Substitutions in a minibinder against a DUF1553 domain-containing protein

The target was a DUF1553 domain-containing protein from Cystobacter fuscus, possibly a single domain of the full protein. Its site was helical, with hydrophobic side chains bordered by polar and charged ones. The 70-residue binder addressed it with two helices.

Target sequence: MVVYEPLKTTGATTPNVIDRMALAACARRVSLDVTTPGEALLFKRLELDAQGRLAHREGAPVRDAITSLYQRALLRNPTPTEVDTLSQLSTRMESMGSQTPGRDWMTLACFTVLSSAESVFF

Starting binder sequence: SEEEKEKQELLRFFKHQIRVLKRLKRGGTDSDLVKKIARILLGLVKVFLKKHDDEEGKEYAKELEEIINN

The predicted pose of the binder on its target:
Amino acid sequence: MVVYEPLKTTGATTPNVIDRMALAACARRVSLDVTTPGEALLFKRLELDAQGRLAHREGAPVRDAITSLYQRALLRNPTPTEVDTLSQLSTRMESMGSQTPGRDWMTLACFTVLSSAESVFF
Amino acid sequence: SEEEKEKQELLRFFKHQIRVLKRLKRGGTDSDLVKKIARILLGLVKVFLKKHDDEEGKEYAKELEEIINN
């Protein structure tokens, strides 16, 4: 769908500029939410265990974080498919051998949602 | 089947995220941040390949390694 919708952006806000803003915002927000619990916004209900894994992978905290990402970034709720996709990634992160699987999920989920503006064109 | 549908959804997800990362790299975004996302995606692709012997997935792993190493 290529019909232009008013996103309140100029022609200078190309997909590349939006992606740069999304990556920078996600790196800062994940760091703040993990290190400063009283200031957590996106991931405040998420808990990490001693191995850096999400404590409640399949429960409401992960779904709430996904919903909050979509509401804050895209001003809409996620679809069931979008929730399922990001939720499945949280489970798969534990199989990766990463030392920080929970933070990795938060970073990727944030980046995925904030970079979605380009996917509107396909 | 549901398994094949989920497989195709993951392949589409990997393709899209790799395209975004390549665009960021061309645009001069901080390479450390781009590589961080690429490493996360590569880990997910490797988990995918343990379950699916899929040539498209193998190509995505190669593309992500190139992003990480350059």
């Amino acid at each position: 769908m290529v019909v232009y919708e008013p996103l309140k952006t100029t022609g200078a806000t190309t997909p590349n500029v939006i992606d740069r803003m999304a990556l920078a915002a996600c790196a800062r927000r994940v760091s703040l939410d993990v290190t400063t619990p009283g200031e957590a916004l996106l991931f405040k209900r998420l808990e990490l265990d001693a191995q850096g894994r999400l404590a409640h992978r399949e429960g409401a905290p992960v779904r709430d974080a996904i919903t909050s990402l979509y509401q804050r970034a895209l001003l809409r709720n996620p679809t069931p498919t979008e929730v399922d996709t990001l939720s499945q990634l949280s489970t798969r992160m534990e199989s990766m051998g990463s030392q920080t699987p929970g933070r990795d999920w938060m970073t990727l989920a944030c980046f995925t949602v904030l970079s979605s503006a380009e996917s509107v064109f396909f | 089947s549901e398994e094949e549908k989920e497989k195709q959804e993951l392949l589409r997800f990997f393709k899209h995220q790799i395209r975004v990362l390549k665009r960021l790299k061309r645009g001069g975004t901080d390479s450390d941040l781009v590589k961080k996302i690429a490493r996360i995606l590569l880990g997910l692709v490797k988990v995918f390949l343990k379950k699916h012997d899929d040539e498209e997935g193998k190509e995505y792993a190669k593309e992500l390694e190139e992003i990480i190493n350059n």

All structures and outcomes here were computed predictions, not laboratory measurements. Each design was made from, and compared with, the best design up to that point, called the parent. Substitutions always refer to the binder.

Design 1 combined Gln17Trp + Arg23Tyr + Gly28Trp. In helix 1, Gln17 lay against target Phe111, and Arg23 formed salt bridges with target Asp19 and Glu118; Gly28, in the loop, had no stable contact. The binder was predicted to lose much of its affinity, and could not be placed reliably. Lost charge pairing and added bulk were both plausible causes.

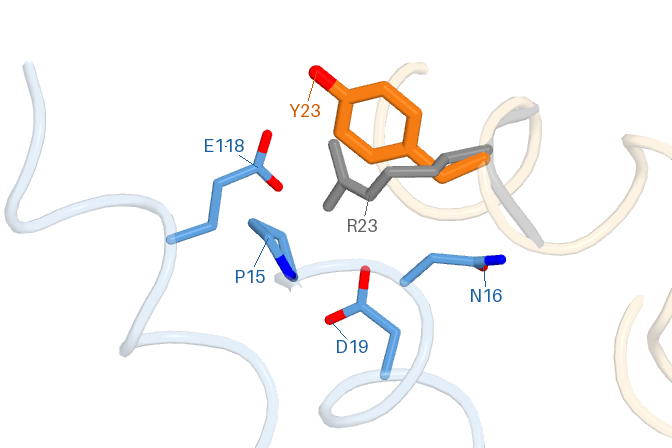
Arg23Tyr, overlaid on the parent pose near target Asn16, Asp19 and Glu118, with the old side chain gray, the new one orange and target residues blue. Each close-up shows one of several predicted models, with close polar atoms joined by dashes; the text goes by what most predictions agree on, which may be fewer bonds.

Design 2 carried Leu41Phe, at a helix 2 position touching target Leu108. The predicted effect on binding was neutral, and the parent was kept. The pose shifted, bringing the ring against target Leu89. Binder Glu9 gained a hydrogen bond to target Thr79 while binder Phe13 left target Leu89 and Leu108, so gains and losses may have cancelled.

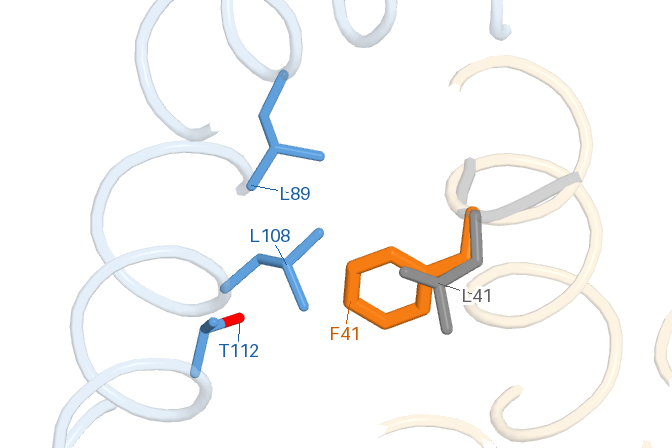
Leu41Phe near target Leu89, Leu108 and Thr112, with the parent overlaid on the new pose.

Design 3 tested Gln17Phe, replacing the amide beside target Phe111. According to the model, this probably impaired recognition severely. No dependable pose emerged, suggesting that an aromatic ring did not fit here despite its aromatic neighbour.

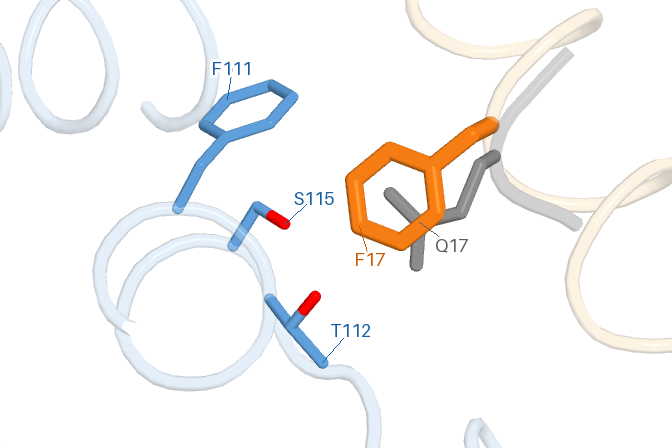
Gln17Phe beside target Phe111, Thr112 and Ser115.

Design 4 made Gln17Met at the same contact with target Phe111. Predicted affinity fell far below the parent's, again without a reliable pose. Methionine is flexible and close to glutamine in size, so the loss of polarity near target Thr112 and Ser115 may have mattered more than bulk.

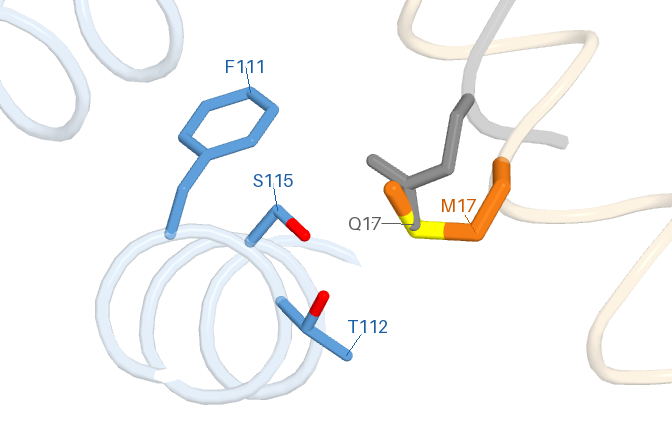
Gln17Met beside target Phe111, Thr112 and Ser115.

Design 5 introduced Ile40Thr in helix 2, where isoleucine nestled among target Met93, Asp104, Thr107 and Leu108. The predicted outlook for binding was strongly negative. In a shifted pose, threonine touched target Met93, Met96 and Leu108, and binder Phe13 and Ile37 lost hydrophobic contacts. The smaller, polar side chain probably filled this patch poorly.

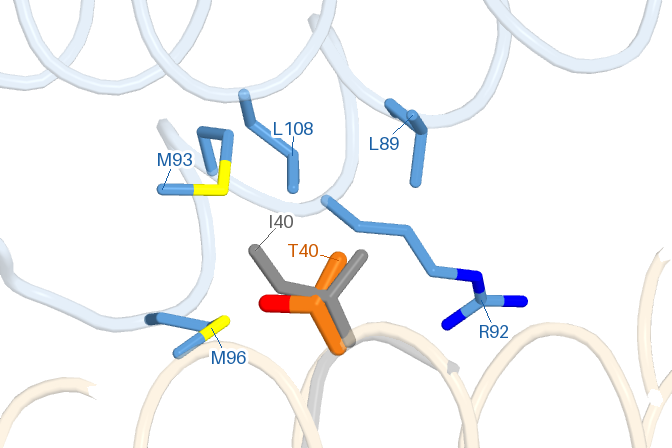
Ile40Thr near target Met93, Met96 and Leu108, with the parent overlaid on the new pose.

Design 6 combined Leu24Phe + Ile40Gln + Leu44Glu. Leu24 rested on target Asp19, Arg20 and Phe111, Ile40 on the patch around target Leu108, and Leu44 on target Leu89, Arg92, Met93 and Met96. Modelled recognition was probably much impaired, and the pose became uncertain. Burying an amide and a carboxylate against hydrophobic residues would be costly, although no substitution could be singled out.

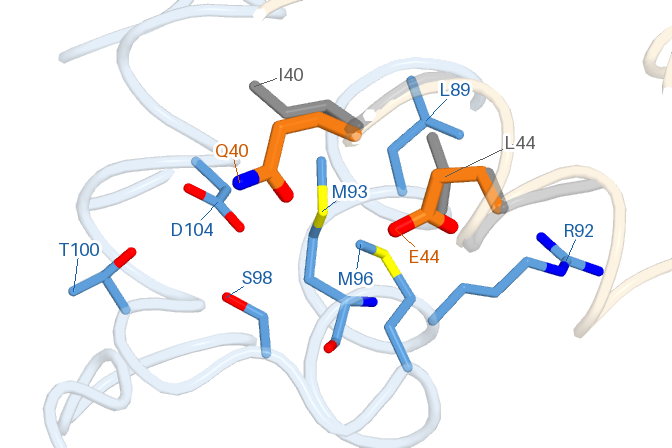
Ile40Gln + Leu44Glu, overlaid on the parent pose near target Leu89, Arg92, Met93 and Met96.

Design 7 comprised Phe13Leu + Lys36Asn + Leu44Ala. Phe13, in helix 1, covered target Leu89, Leu108 and Thr112. In helix 2, Lys36 grazed target Thr107 and Leu44 lay on target Leu89 and its neighbours. A large loss of affinity was predicted, with no well-defined complex. Shrinking both residues that met target Leu89 may have hollowed out the interface.

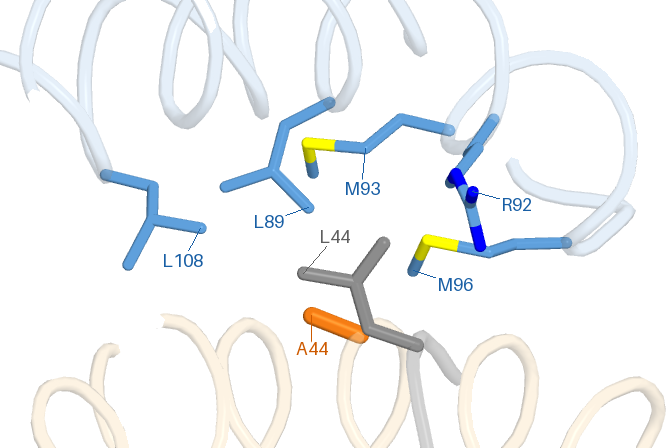
Leu44Ala near target Leu89, Arg92, Met93 and Met96.

Design 8 carried Leu21Met, at a helix 1 contact with target Phe111. The computed binding outlook was strongly unfavorable. Methionine still reached target Phe111, and only the contact between binder Ile40 and target Thr107 disappeared. These small differences did not explain so large an effect.

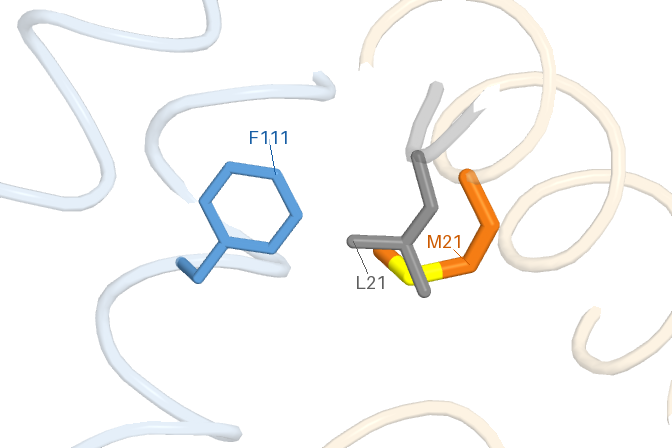
Leu21Met beside target Phe111.

Design 9 made Glu9Asp early in helix 1, where glutamate brushed target Thr81. In the model, this probably enhanced recognition, and the design became the parent. Aspartate lightly touched target Thr81 and Thr85, and binder Gln17 now also reached target Thr112. Helix 1 may have seated better, though the contacts offered little evidence.

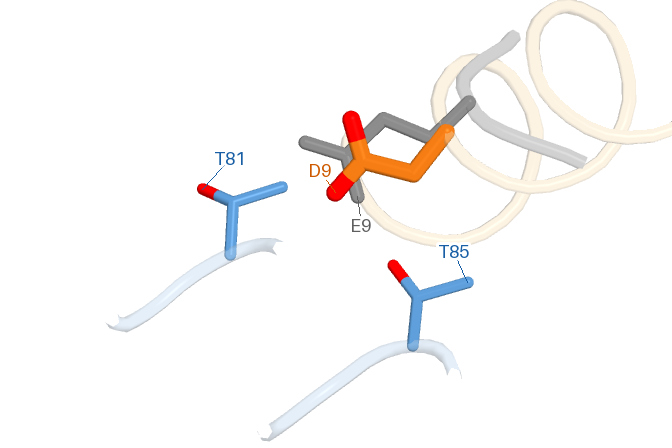
Glu9Asp near target Thr81 and Thr85.

Design 10 introduced Gly27Asn at the end of helix 1, where the parent's glycine had no consistent contact. Predicted affinity was on a par with the parent, which was retained. Asparagine hydrogen-bonded to target Asn16 and, through its backbone, to target Arg20. Packing lost elsewhere, including that of binder Leu21 on target Phe111, may have offset these bonds.

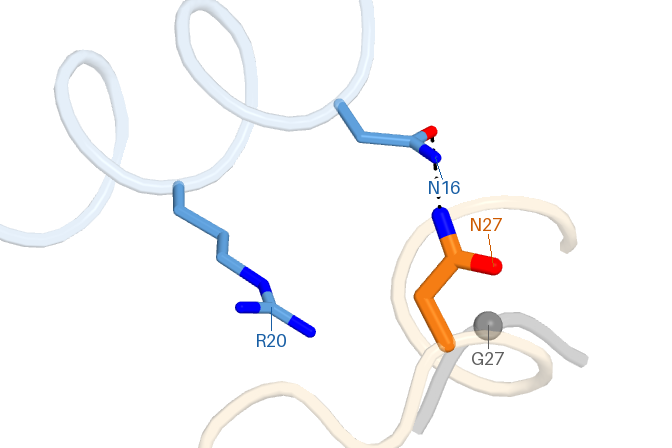
Gly27Asn near target Asn16 and Arg20.

Design 11 combined Asp9Gln + Gln17Asn + Lys51Glu. Asp9 skimmed target Thr81 and Thr85, Gln17 lay on target Phe111 and Thr112, and Lys51, in helix 2, sat near the like charge of target Arg92. The predicted outlook was positive, and all three substitutions were carried forward. Gln9 packed against target Thr81 and hydrogen-bonded to target Gln88, Asn17 hydrogen-bonded to target Thr112, and Glu51 replaced repulsion with a salt bridge to target Arg92. Binder His16 also gained a hydrogen bond to target Ser115. Better polar complementarity was the likely reason, but the individual contributions were not separated.

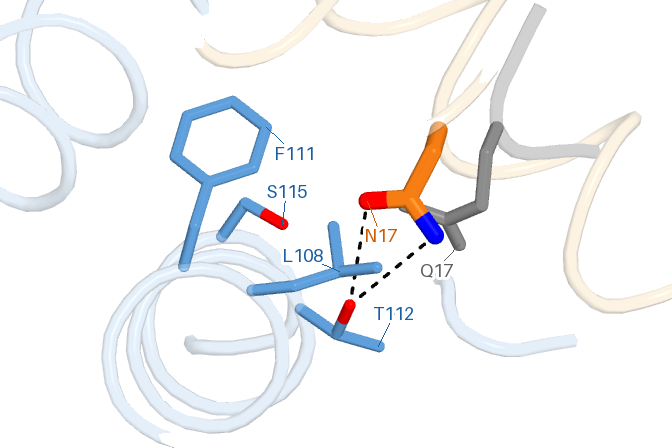
Gln17Asn among target Leu108, Phe111, Thr112 and Ser115.

Design 12 repeated Gly27Asn in this new parent, whose glycine just reached target Asn16. This time the model indicated that recognition was probably impaired. Asparagine again hydrogen-bonded to target Asn16, and binder Thr29 gained contact with target Arg20. The contacts left the decline unexplained, but in neither background had the added hydrogen bond brought an improvement.

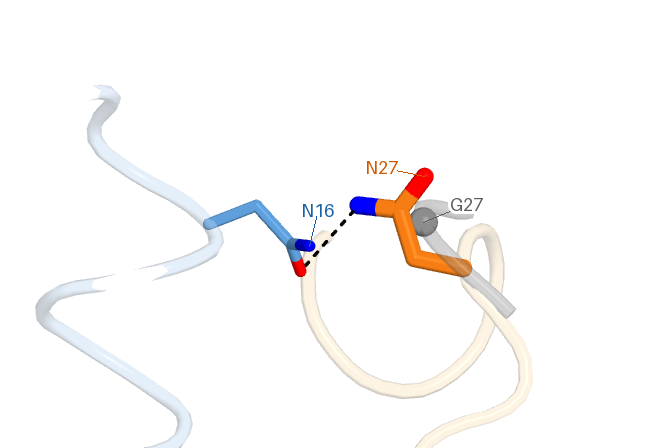
Gly27Asn beside target Asn16.

Design 13 comprised Gln9Asn + Leu21Trp + Val34Met. Gln9 engaged target Thr81 and Gln88, Leu21 touched target Phe111, and Val34, in helix 2, grazed target Leu23. The binder was expected to lose affinity relative to the parent. Met34 packed against target Leu23, but the shorter Asn9 lacked the bond to target Gln88, and Trp21 made no stable contact. Either loss could have outweighed the gain.

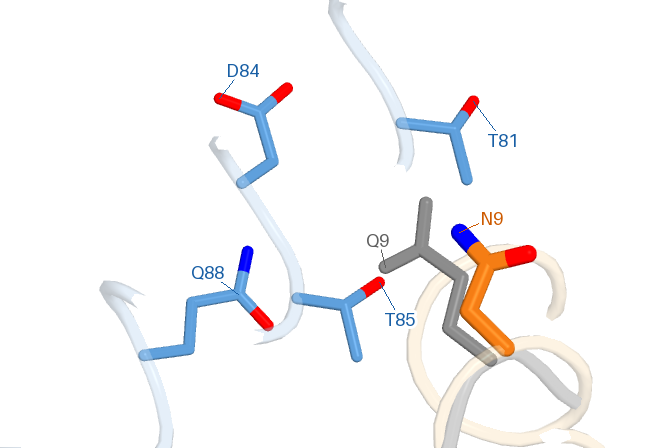
Gln9Asn near target Thr81, Thr85 and Gln88.

Design 14 tested His52Phe, at a loop position after helix 2 that made no lasting contact with the target. The predicted effect on binding was neutral, and the parent stood. Phenylalanine also stayed clear of the target, which presumably explained the indifference.

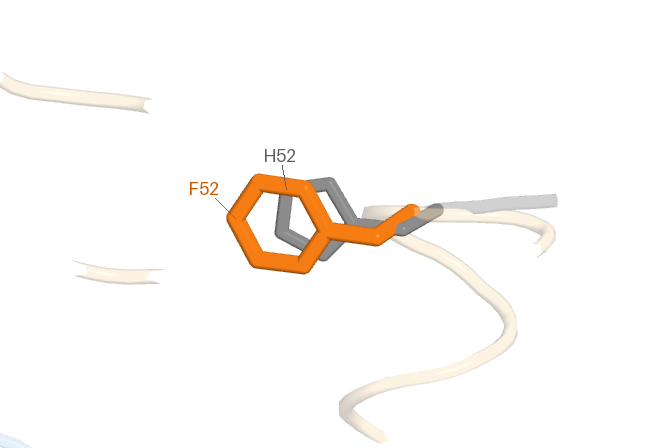
His52Phe, with no target residue close enough to be drawn.

Design 15 carried Leu41Ala, trimming the side chain that met target Leu108. Per the model, recognition probably remained intact, and the substitution was not adopted. Alanine lost the contact, while binder Phe13, His16 and Ile40 gained contacts with target Phe122, Ser116 and Thr107, respectively. With both phenylalanine and alanine tolerated, size seemed to matter little here.

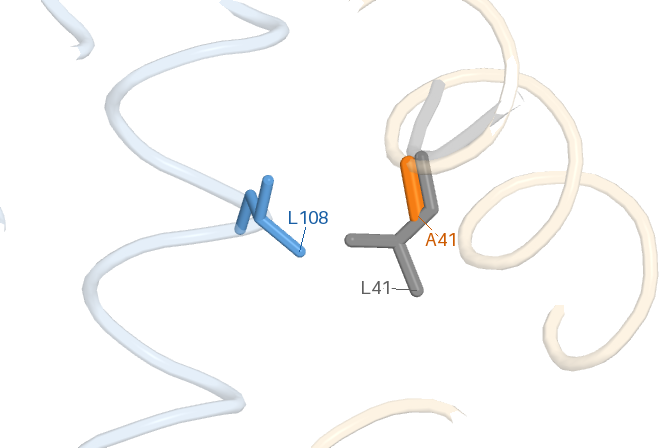
Leu41Ala near target Leu108.

Design 16 combined Leu21Ile + Val34Ile + Leu41Arg, at positions that touched target Phe111, Leu23 (lightly) and Leu108, respectively. Predicted affinity dropped sharply, and no credible pose remained. A charge beside target Leu108 may have been costly to bury, but position 21 had already proved sensitive to a conservative change.

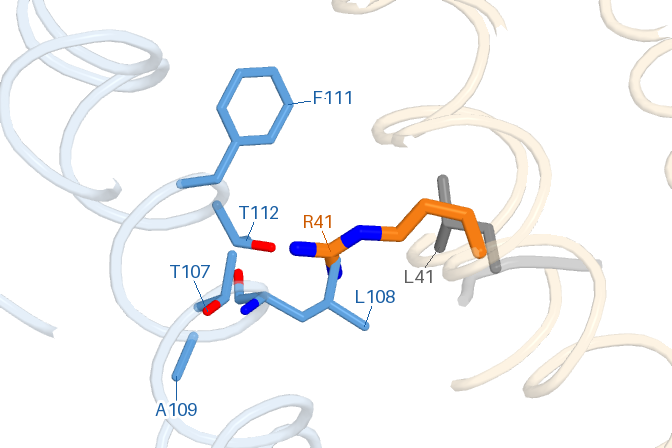
Leu41Arg, overlaid on the parent pose near target Thr107, Leu108, Phe111 and Thr112.

Design 17 made Leu10Gln + His16Gln + Arg19Trp in helix 1. Leu10 lay against target Gln88, His16 hydrogen-bonded to target Ser115, and Arg19 had no regular partner. The computed outlook for binding was strongly negative. Gln10 hydrogen-bonded to target Arg92, but Gln16 and Trp19 only skimmed target Ser119. The bond to target Ser115 was gone, as was that from binder Gln9 to target Gln88, which together may have loosened helix 1.

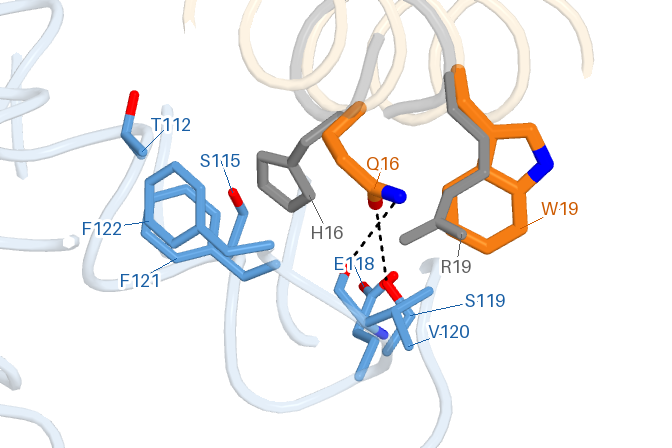
His16Gln + Arg19Trp near target Ser115, Glu118, Ser119 and Phe122.

Design 18 comprised Phe13Ser + His16Gly + Val47Tyr. Phe13 sat among target Thr85, Leu86, Leu89, Leu108 and Thr112, His16 bonded to target Ser115, and Val47, in helix 2, rested on target Arg92, Ser95 and Met96. The model suggested that recognition was probably much impaired, and it gave no reliable placement. Loss of the central ring, a helix-destabilizing glycine and crowding by tyrosine could each have contributed.

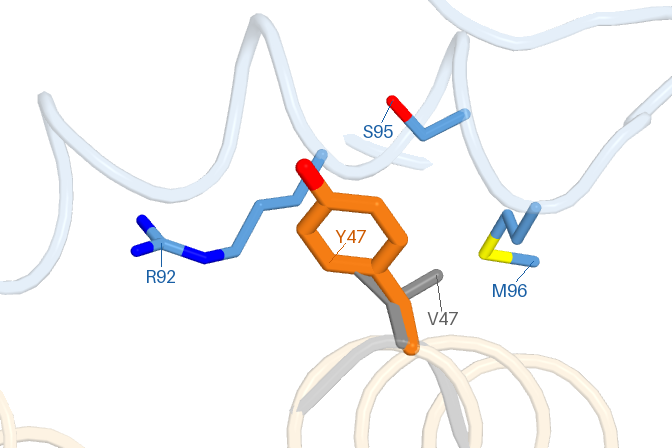
Val47Tyr, overlaid on the parent pose near target Arg92, Ser95 and Met96.

The best design overall was design 11, which differed from the start by Glu9Gln + Gln17Asn + Lys51Glu. It was predicted to bind far better than the starting binder, with a confidently modelled interface.

Final binder sequence: SEEEKEKQQLLRFFKHNIRVLKRLKRGGTDSDLVKKIARILLGLVKVFLKEHDDEEGKEYAKELEEIINN

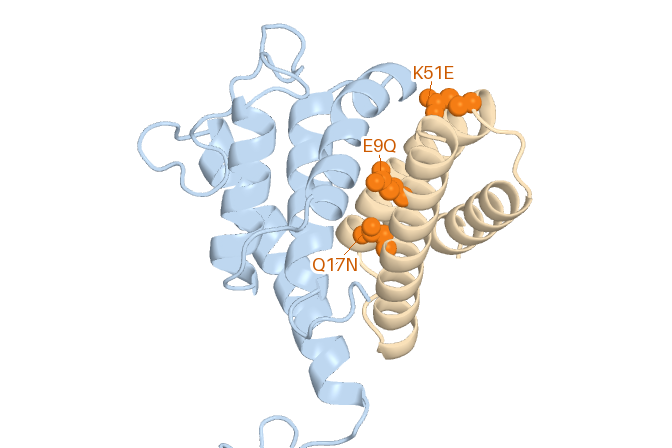
The final complex, with the target pale blue, the binder pale orange and side chains that differ from the start as orange spheres.

Overall, the predictions favored a closely fitted hydrophobic core. Binder Phe13, Ile40 and Leu44 covered the surface around target Leu89, Met93 and Leu108, with binder Val47 on target Met96, while binder Val20, Leu21, Leu24 and Ile37 surrounded target Phe111. Single substitutions supported keeping Ile40 and Leu21; the case for Phe13 and Leu44 rested on their contacts and on combined substitutions.

Around this core, the predictions favored polar side chains with matching partners: binder Gln9 for target Gln88, His16 for target Ser115, a small amide at position 17 for target Thr112, Arg23 for target Asp19, and an acid at position 51 for target Arg92. They argued against large hydrophobic residues at position 17, smaller or polar residues at positions 13, 40 and 44, and asparagine at position 27 of the final design. Position 41 accepted nonpolar side chains of different sizes and position 52 accepted phenylalanine, but neither offered a predicted gain.